The starting design was a 121-residue nanobody directed at a Bacillus protein annotated as group-specific protein, possibly represented here by a single domain.

Target sequence: MEHLEKVNRPQNLDEFIQQRCIVAIDKKIEAQLFYKACMKAFGLTKVSFIGTRTFYKNLKNMGLVLKKSNNNKIYIFGLTLK

Starting nanobody: QVQLVESGGGLVQAGGSLRLSCAASGFTSDSSMSYWYRQAPGKEREWVAAIWGSGSFARYADSVKGRFTISRDNAKNTVYLQMNSLKPEDTAVYYCNVTDFGDIDSMDSYWGQGTQVTVSA

Modelled complex:
Amino acid sequence: MEHLEKVNRPQNLDEFIQQRCIVAIDKKIEAQLFYKACMKAFGLTKVSFIGTRTFYKNLKNMGLVLKKSNNNKIYIFGLTLK
Amino acid sequence: QVQLVESGGGLVQAGGSLRLSCAASGFTSDSSMSYWYRQAPGKEREWVAAIWGSGSFARYADSVKGRFTISRDNAKNTVYLQMNSLKPEDTAVYYCNVTDFGDIDSMDSYWGQGTQVTVSA
Repeated sequence: MEHLEKVNRPQNLDEFIQQRCIVAIDKKIEAQLFYKACMKAFGLTKVSFIGTRTFYKNLKNMGLVLKKSNNNKIYIFGLTLK
Repeated sequence: QVQLVESGGGLVQAGGSLRLSCAASGFTSDSSMSYWYRQAPGKEREWVAAIWGSGSFARYADSVKGRFTISRDNAKNTVYLQMNSLKPEDTAVYYCNVTDFGDIDSMDSYWGQGTQVTVSA
């Protein structure tokens, strides 16, 4: 975490959303895809590991809108990945 | 019956400040997002800032970061845009949007009338 990649790598969810996401009214993304992208961006080490339940709870606590669709997949509304 | 009323626009010299307000009536929802967009003459409407329902999480277009601040007063059902260090390039009609993401097929999106901001050199 001390080389050039560390300088450009988001360190938390706020930075990830700012650096890697597009905010727009007509966008949504499947929550599981979002989780995987976020974990990859943090690195796949033990420090980055959390389960989807806790992760989705954290997103909701930030005020992001998560809704289950008719196909039982959960979507995050109002944003997507770059 | 949802109504959004923007106010606070006007003429200001470069380097000045304005605070826009967007008062909402007939609508409150934890599943909504609030946005500011702007449109200059002859240009496409562009996103400026967004704030999530609770008011503690916000994002900004690159062109306004560090100069503009979006905030929300949930008790007054009002969203604000504090605009500092204004530039002539910020001249536009500014629009407030509130979008309620119901279920996946029932998004309700509401726009205000717009308020003119003019920044003179």

All structures and binding outcomes here were estimated by computation, and none was measured. Residues are numbered sequentially along each chain, not by an antibody scheme.

The nanobody surrounded the target's loop residue Ile25 with Tyr35, Tyr37, Asn97, Thr99, Met107 and Trp111. Its CDR2 residues Trp52, Phe57 and Arg59 covered a patch including the target's Asp14, Ile17, Val23 and Met62, while Phe101 and Ile104 in CDR3 lay against strands around the target's Phe77. Each variant was built on the best design so far, the incumbent, and compared with it.

## Variant 1: F57M, T99D

The binder's Phe57 rested against the target's Asp14, Ile17 and Met62, and Thr99 against its Ile25. With F57M and T99D introduced, the predicted verdict was impaired binding. The complex could not be modelled reliably. A carboxylate beside nonpolar Ile25 may have been costly, though losing the aromatic ring could also have mattered.

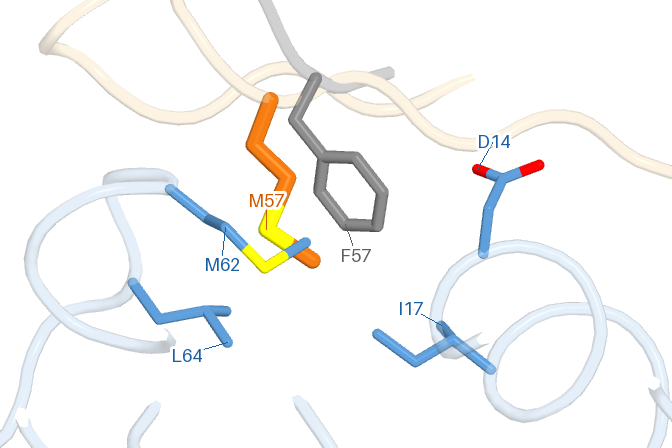
F57M near the target's Asp14, Ile17, Met62 and Leu64, with the old side chain gray, the new one orange and target residues blue. In every panel, a dashed line is a polar contact in that particular model; the text follows the consensus of the predictions, so the two can differ.

## Variant 2: D105E, M107Y

In CDR3, Asp105 grazed the target's Asn70 and Met107 leaned on its Ile25. One would expect the D105E/M107Y variant to bind about as tightly as the incumbent, which stayed. Glu105 found no lasting partner, and Tyr107 kept the target's Ile25 while adding Asp26. The binder's Phe57 traded the target's Asp14 for Leu64. These small shifts apparently added up to little.

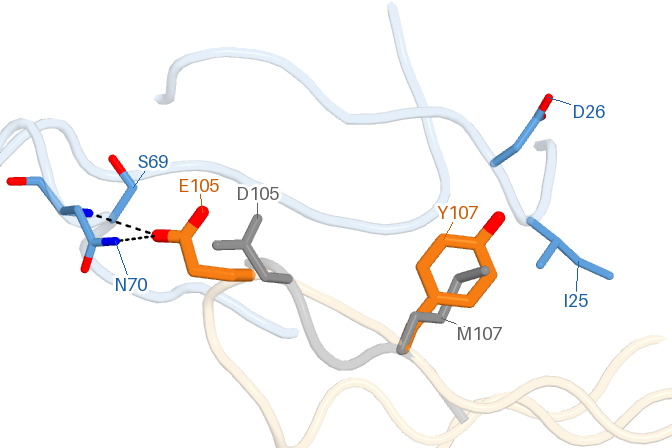
M107Y and D105E with the target's Ile25, Asp26, Ser69 and Asn70.

## Variant 3: F57T, T99E, S109N

These mutations replaced Phe57 on the target's Asp14, Ile17 and Met62, Thr99 on its Ile25, and Ser109, which only brushed Ile25. This form was predicted to grip the target less tightly. No dependable binding arrangement emerged. Once more, an acid at 99 accompanied loss of the ring at 57, so their effects remained entangled.

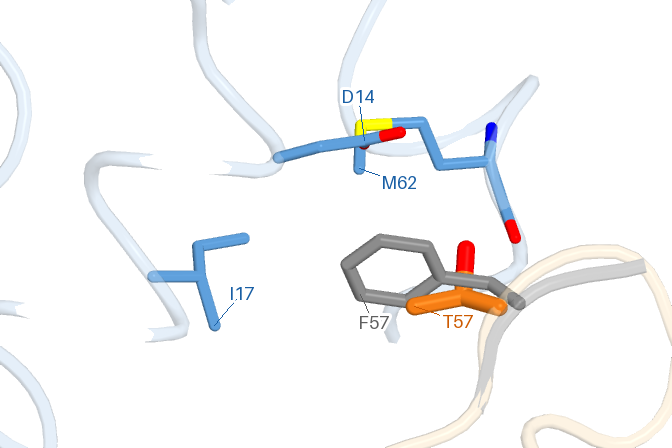
F57T, laid onto the earlier design's pose, beside the target's Asp14, Ile17 and Met62.

## Variant 4: T99V, I104G

The binder's Thr99 touched the target's Ile25, while Ile104 spanned its Ser69, Tyr75 and Phe77. The prediction flagged T99V with I104G as a possible affinity loss. The nanobody's placement became uncertain. Glycine removed a nonpolar side chain and probably loosened CDR3, but the loss of threonine's hydroxyl could not be dismissed.

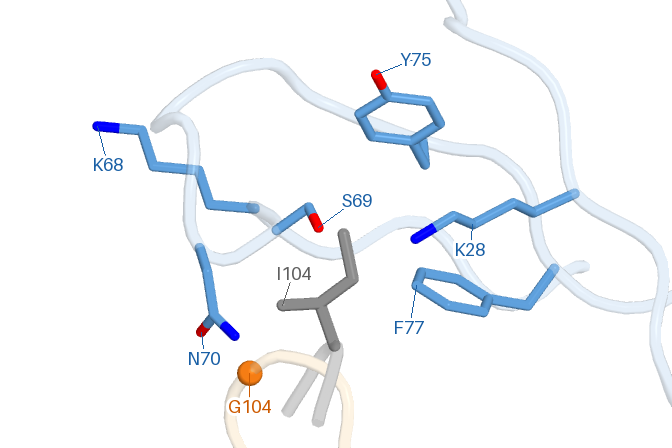
I104G among the target's Lys28, Ser69, Tyr75 and Phe77.

## Variant 5: Y35R, R59E, T99V

Tyr35 and Thr99 flanked the target's Ile25. The binder's Arg59 hydrogen-bonded to the backbone of the target's Asp14 and lay along Ile17, Gln18 and Val23. In a word, predicted binding was worse. The model offered no trustworthy pose. An acid facing Asp14 and a positive charge beside Ile25 were both plausible liabilities.

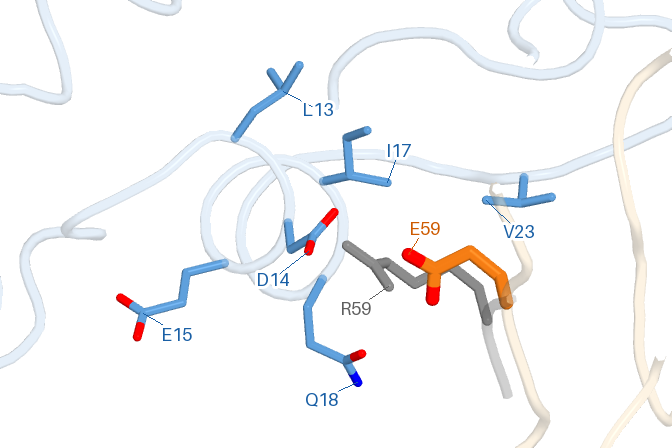
R59E near the target's Asp14, Glu15, Ile17, Gln18 and Val23.

## Variant 6: R59W, S109D

Arg59 reached the target's Asp14 backbone and the nearby Ile17, Gln18 and Val23, whereas Ser109 skimmed its Ile25. With R59W and S109D in place, the computed verdict was impairment. The binding geometry was unresolved. Tryptophan lacks arginine's charge and flexibility, and aspartate may have suited the surroundings of Ile25 poorly.

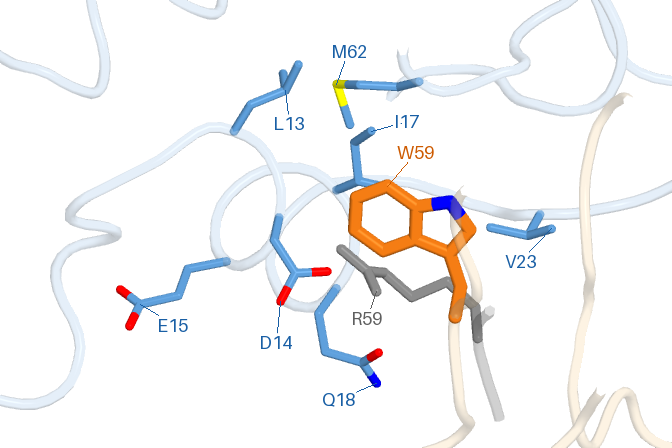
R59W beside the target's Asp14, Ile17, Gln18, Val23 and Met62.

## Variant 7: S31F, S32G, F57Q

In CDR1, Ser31 lightly touched the target's Val65 and Lys67, and Ser32 its Val65. Phe57 covered the target's Asp14, Ile17 and Met62. One would expect this variant to bind more weakly than the incumbent. It settled into no convincing pose. Polar glutamine may have covered Met62 poorly, or the CDR1 mutations may have reshaped that loop.

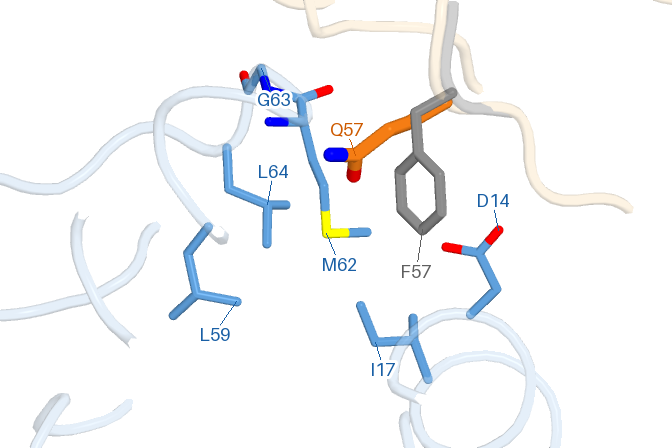
F57Q, overlaid on the earlier design's pose, with the target's Asp14, Ile17, Met62 and Leu64.

## Variant 8: S32V, N97E

The binder's Ser32 sat at the edge of the target's Val65, and Asn97 bordered its Ile25. The S32V/N97E form was modelled as holding the target less tightly. Its contacts could not be assigned with confidence. Burying a charge against Ile25 was a likely cause, although S32V was never tested separately.

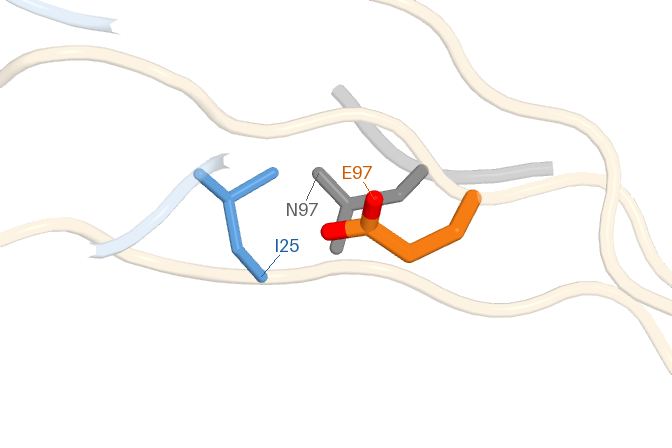
N97E next to the target's Ile25.

## Variant 9: F57H, R59S, F101R

Phe57 and Arg59 shared the target's patch around Asp14 and Ile17, while Phe101 lay on its Val65 and Phe77. The computed flag on this trio was a possible drop in affinity. No reliable complex was obtained. All three replacements may have weakened nonpolar packing, and none could be singled out.

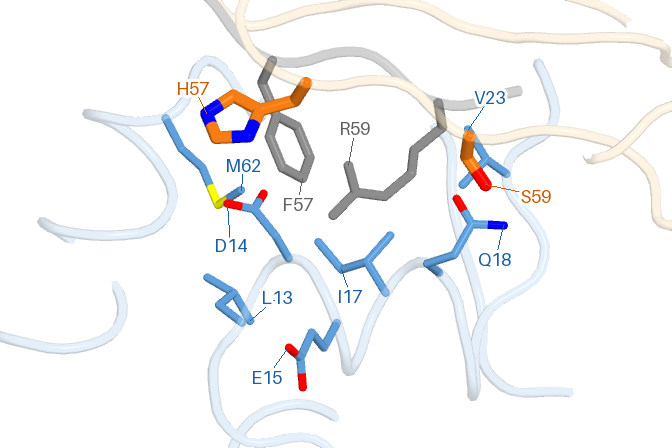
R59S and F57H near the target's Asp14, Ile17, Gln18, Val23 and Met62.

## Variant 10: S56N, G102A

The binder's Ser56 and Gly102 made only glancing contact with the target's Met62 and Lys67, respectively. The predicted effect of S56N with G102A was, in a word, neutral, and the incumbent remained. Asn56 and Ala102 kept the same faint contacts, suggesting that these peripheral positions tolerated modest additions.

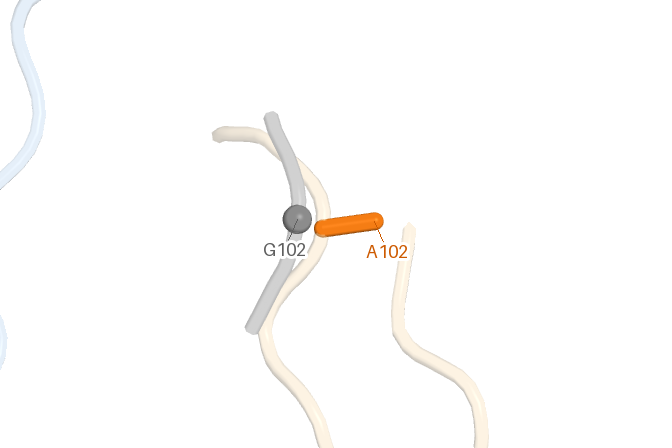
G102A, with no target residue close enough to be drawn.

## Variant 11: M33Y, G53T, I104V

Met33 in CDR1 touched the target's Gly78, Gly53 in CDR2 grazed its Gly63, and Ile104 covered its Ser69, Tyr75 and Phe77. With these mutations introduced, the predicted verdict was a large improvement, and the variant became the incumbent.

Tyr33 nestled among the target's Leu64, Val65, Phe77 and Gly78, hydrogen-bonding to the backbones of Val65 and Phe77. Thr53 pressed against the target's Gly63 and hydrogen-bonded to its backbone, including through its own main chain. Val104 retained only the target's Ser69. Elsewhere, Trp52 gained the target's Ile17, Phe57 lost it, and Thr99 lost Ile25. Snug packing combined with backbone hydrogen bonds probably explained the gain, though no mutation was isolated.

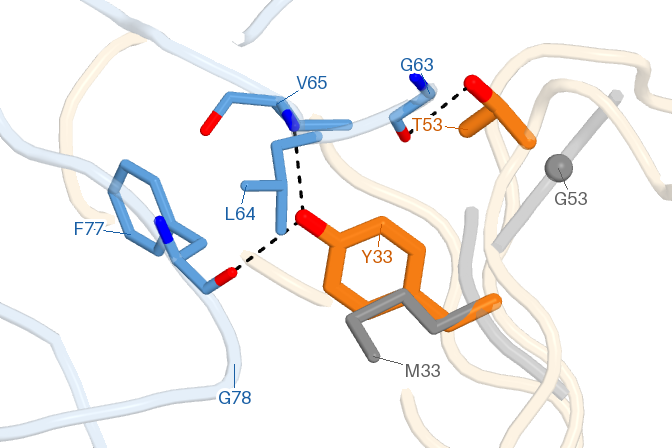
M33Y and G53T with the target's Gly63, Leu64, Val65, Phe77 and Gly78.

## Variant 12: F101H, G102I

Phe101 lay against the target's Val65 and Phe77, and the backbone of Gly102 now hydrogen-bonded to its Lys67. One would expect the F101H/G102I variant to bind more tightly than the incumbent, which it replaced.

His101 kept only the target's Phe77, and Ile102 merely brushed Lys67, so the mutated residues' own contacts did not explain the gain. However, Thr99 recovered the target's Ile25, and Val104 reached its Lys28 and Tyr75. CDR3 may have settled into a better-fitting shape.

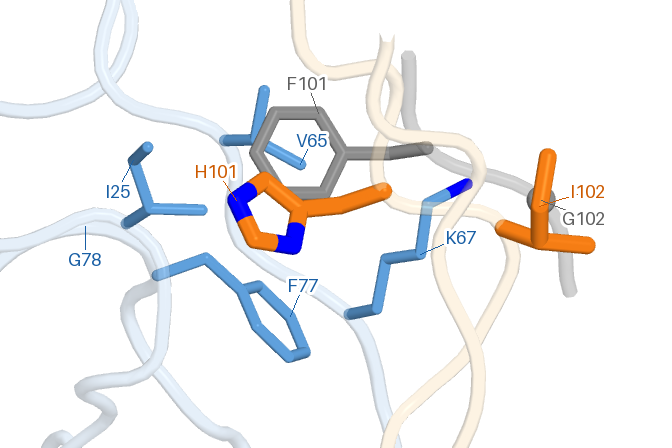
F101H and G102I near the target's Ile25, Val65, Lys67 and Phe77.

## Variant 13: R59Y, S109I

Arg59 now formed a salt bridge with the target's Asp14 and lay along Ile17 and Val23, while Ser109 skirted its Ile25. The R59Y/S109I form was predicted to grip less tightly.

Tyr59 hydrogen-bonded to the target's Asp14 and touched Ile17 and Gln18, and Ile109 met Ile25. Trp52 exchanged the target's Ile17 and Met62 for Val23, Ser31 gained Val65, and Ser54 bonded to the Met62 backbone. These additions apparently did not offset the lost charge pair and altered Trp52 packing.

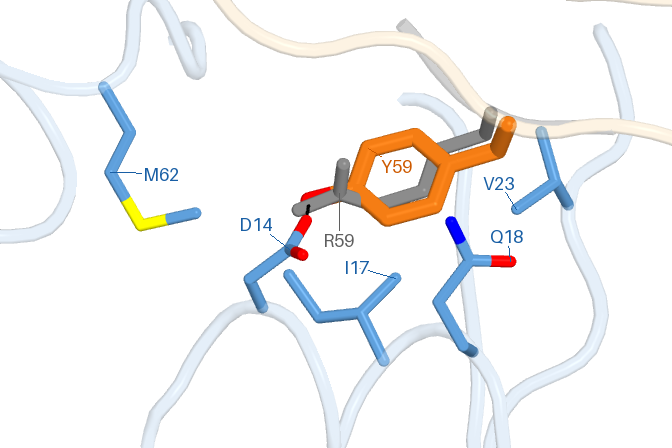
R59Y beside the target's Asp14, Ile17, Gln18 and Val23.

## Variant 14: F57D, S109D

The binder's Phe57 rested on the target's Met62, and Ser109 just reached its Ile25. The prediction flagged F57D with S109D as a possible large loss of affinity. No credible pose remained. Both mutations put acids near nonpolar side chains, where shedding water would probably be expensive.

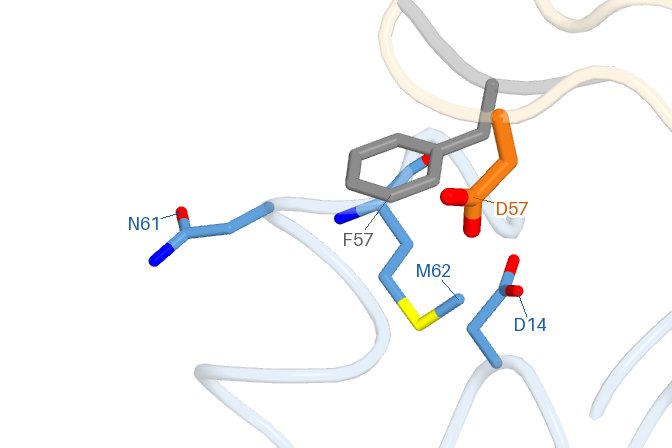
F57D, superimposed on the earlier design's pose, near the target's Asp14, Asn61 and Met62.

## Variant 15: R59S, T99L

Arg59 paired with the target's Asp14 across Ile17 and Val23, and Thr99 adjoined its Ile25. Summed up briefly, predicted binding was far worse. The partners could not be positioned with confidence. Serine was presumably too short to replace arginine's contacts, while leucine may have crowded Ile25.

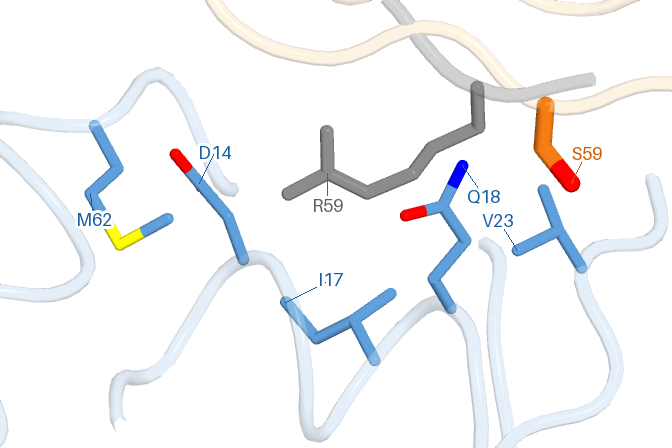
R59S with the target's Asp14, Ile17, Gln18 and Val23.

## Variant 16: Y33V, R59K, S109Y

Tyr33 held the target's Val65 and Phe77 backbones and touched Leu64 and Gly78. Arg59 bridged to the target's Asp14, and Ser109 grazed its Ile25. With these three replaced, the computed verdict was severe impairment.

Val33 scarcely reached the target's Val65, and Lys59 kept Ile17 and Val23 without the salt bridge. Tyr109 met the target's Ile25, Tyr35 gained Ala24 and Phe57 regained Ile17, but Trp52 gave up Ile17, Met62 and Leu79 for Val23. Losing the polar anchors at 33 and 59 probably outweighed the additions.

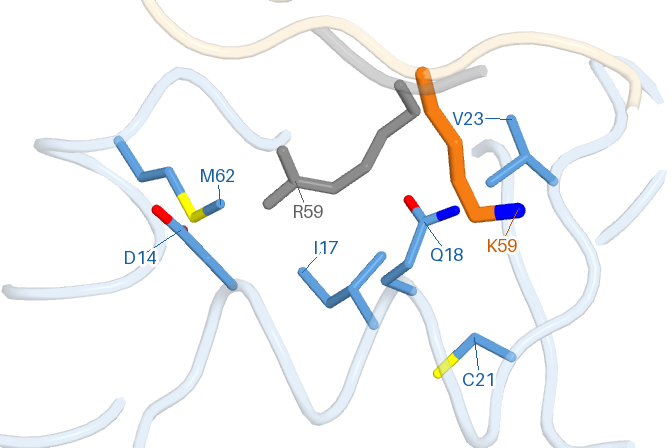
R59K near the target's Asp14, Ile17, Gln18 and Val23.

## Variant 17: R59H, T99H

The binder's Arg59 engaged the target's Asp14, Ile17 and Val23, and Thr99 sat against its Ile25. One would expect the double histidine variant to bind far more weakly than the incumbent. Its docking was left in doubt. Histidine, short and mostly uncharged, was probably a poor substitute for arginine and may have been too bulky at 99.

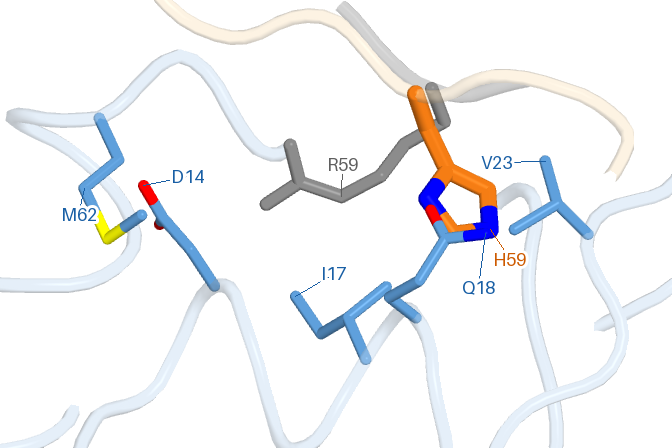
R59H beside the target's Asp14, Ile17, Val23 and Met62.

## Variant 18: S54T, H101Y

Ser54 in CDR2 had no consistent target partner, and His101 touched the target's Phe77. The S54T/H101Y form was predicted to grip more tightly and became the incumbent. Thr54 leaned on the target's Gly63. Tyr101 kept the target's Phe77 and reached Ile25, hydrogen-bonding to its backbone. The longer ring and its hydroxyl plausibly linked these two patches, though Thr54 may have shared the credit.

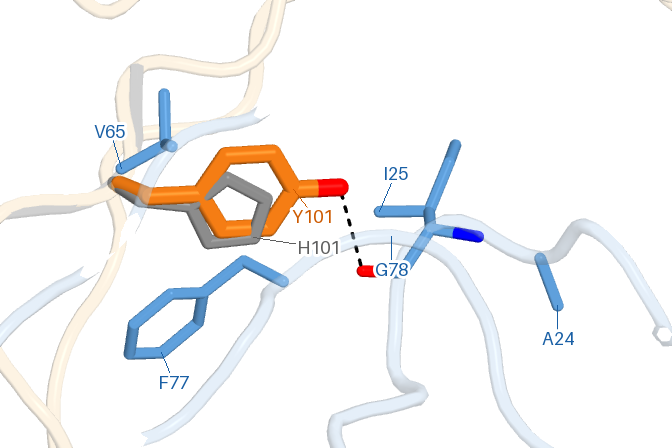
H101Y among the target's Ala24, Ile25, Val65 and Phe77.

## Variant 19: S31D, F57I

The binder's Ser31 brushed the target's Val65, and Phe57 rested on its Met62. The computed flag on S31D with F57I was little or no change in affinity, so the incumbent stood. Asp31 contacted the target's Val65 and Lys67, forming a salt bridge with the lysine, while Ile57 preserved the Met62 contact. An exposed charge pair may have been worth little, or the mutations may have cancelled out.

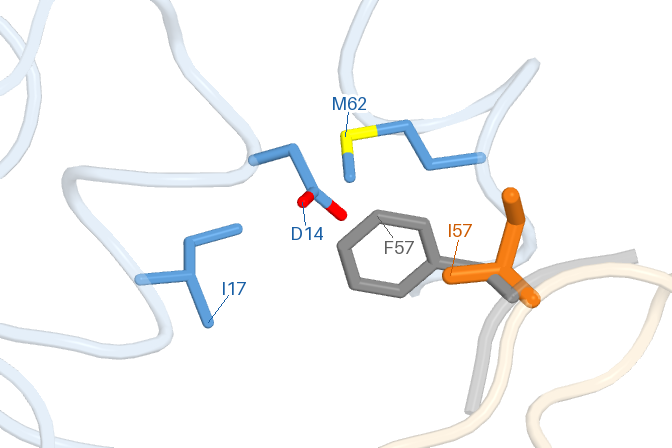
F57I with the target's Asp14, Ile17 and Met62.

## The final design and the target's preferences

Variant 18 was the best overall, carrying M33Y, G53T, S54T, F101Y, G102I and I104V relative to the start. It was predicted to bind far better than the starting design, with a confidently modelled interface.

Final nanobody: QVQLVESGGGLVQAGGSLRLSCAASGFTSDSSYSYWYRQAPGKEREWVAAIWTTGSFARYADSVKGRFTISRDNAKNTVYLQMNSLKPEDTAVYYCNVTDYIDVDSMDSYWGQGTQVTVSA

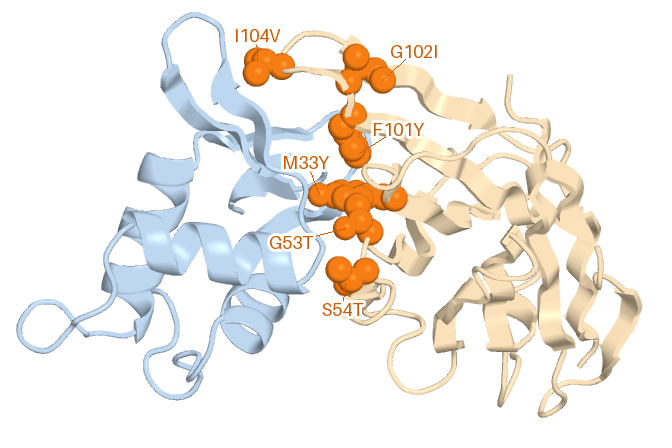
The whole final complex, with the target pale blue, the binder pale orange and side chains that differ from the start as orange spheres.

The predictions favored side chains that combined close packing with hydrogen bonds to the target's backbone: Tyr33 at Val65 and Phe77, Thr53 at Gly63, and Tyr101 at Ile25. They also favored keeping an uncharged enclosure around the target's Ile25, formed by Tyr35, Tyr37, Asn97, Thr99, Met107 and Trp111, with tyrosine tolerated at 107.

On the CDR2 side, the preferred arrangement had Trp52 spread over the target's Ile17, Met62, Leu64 and Leu79, and Arg59 paired with its Asp14. A sizeable nonpolar residue, phenylalanine or isoleucine, suited position 57 against the target's Met62. At 104, a branched nonpolar side chain suited the surface around the target's Tyr75 and Phe77.

The predictions argued against charges beside the target's Ile25, polar residues at 57, a small side chain at 33 and glycine at 104. Every variant that replaced Arg59, Thr99 or Ser109 was also predicted to bind more weakly. Because mutations always came in groups, these position-by-position preferences remained inferences.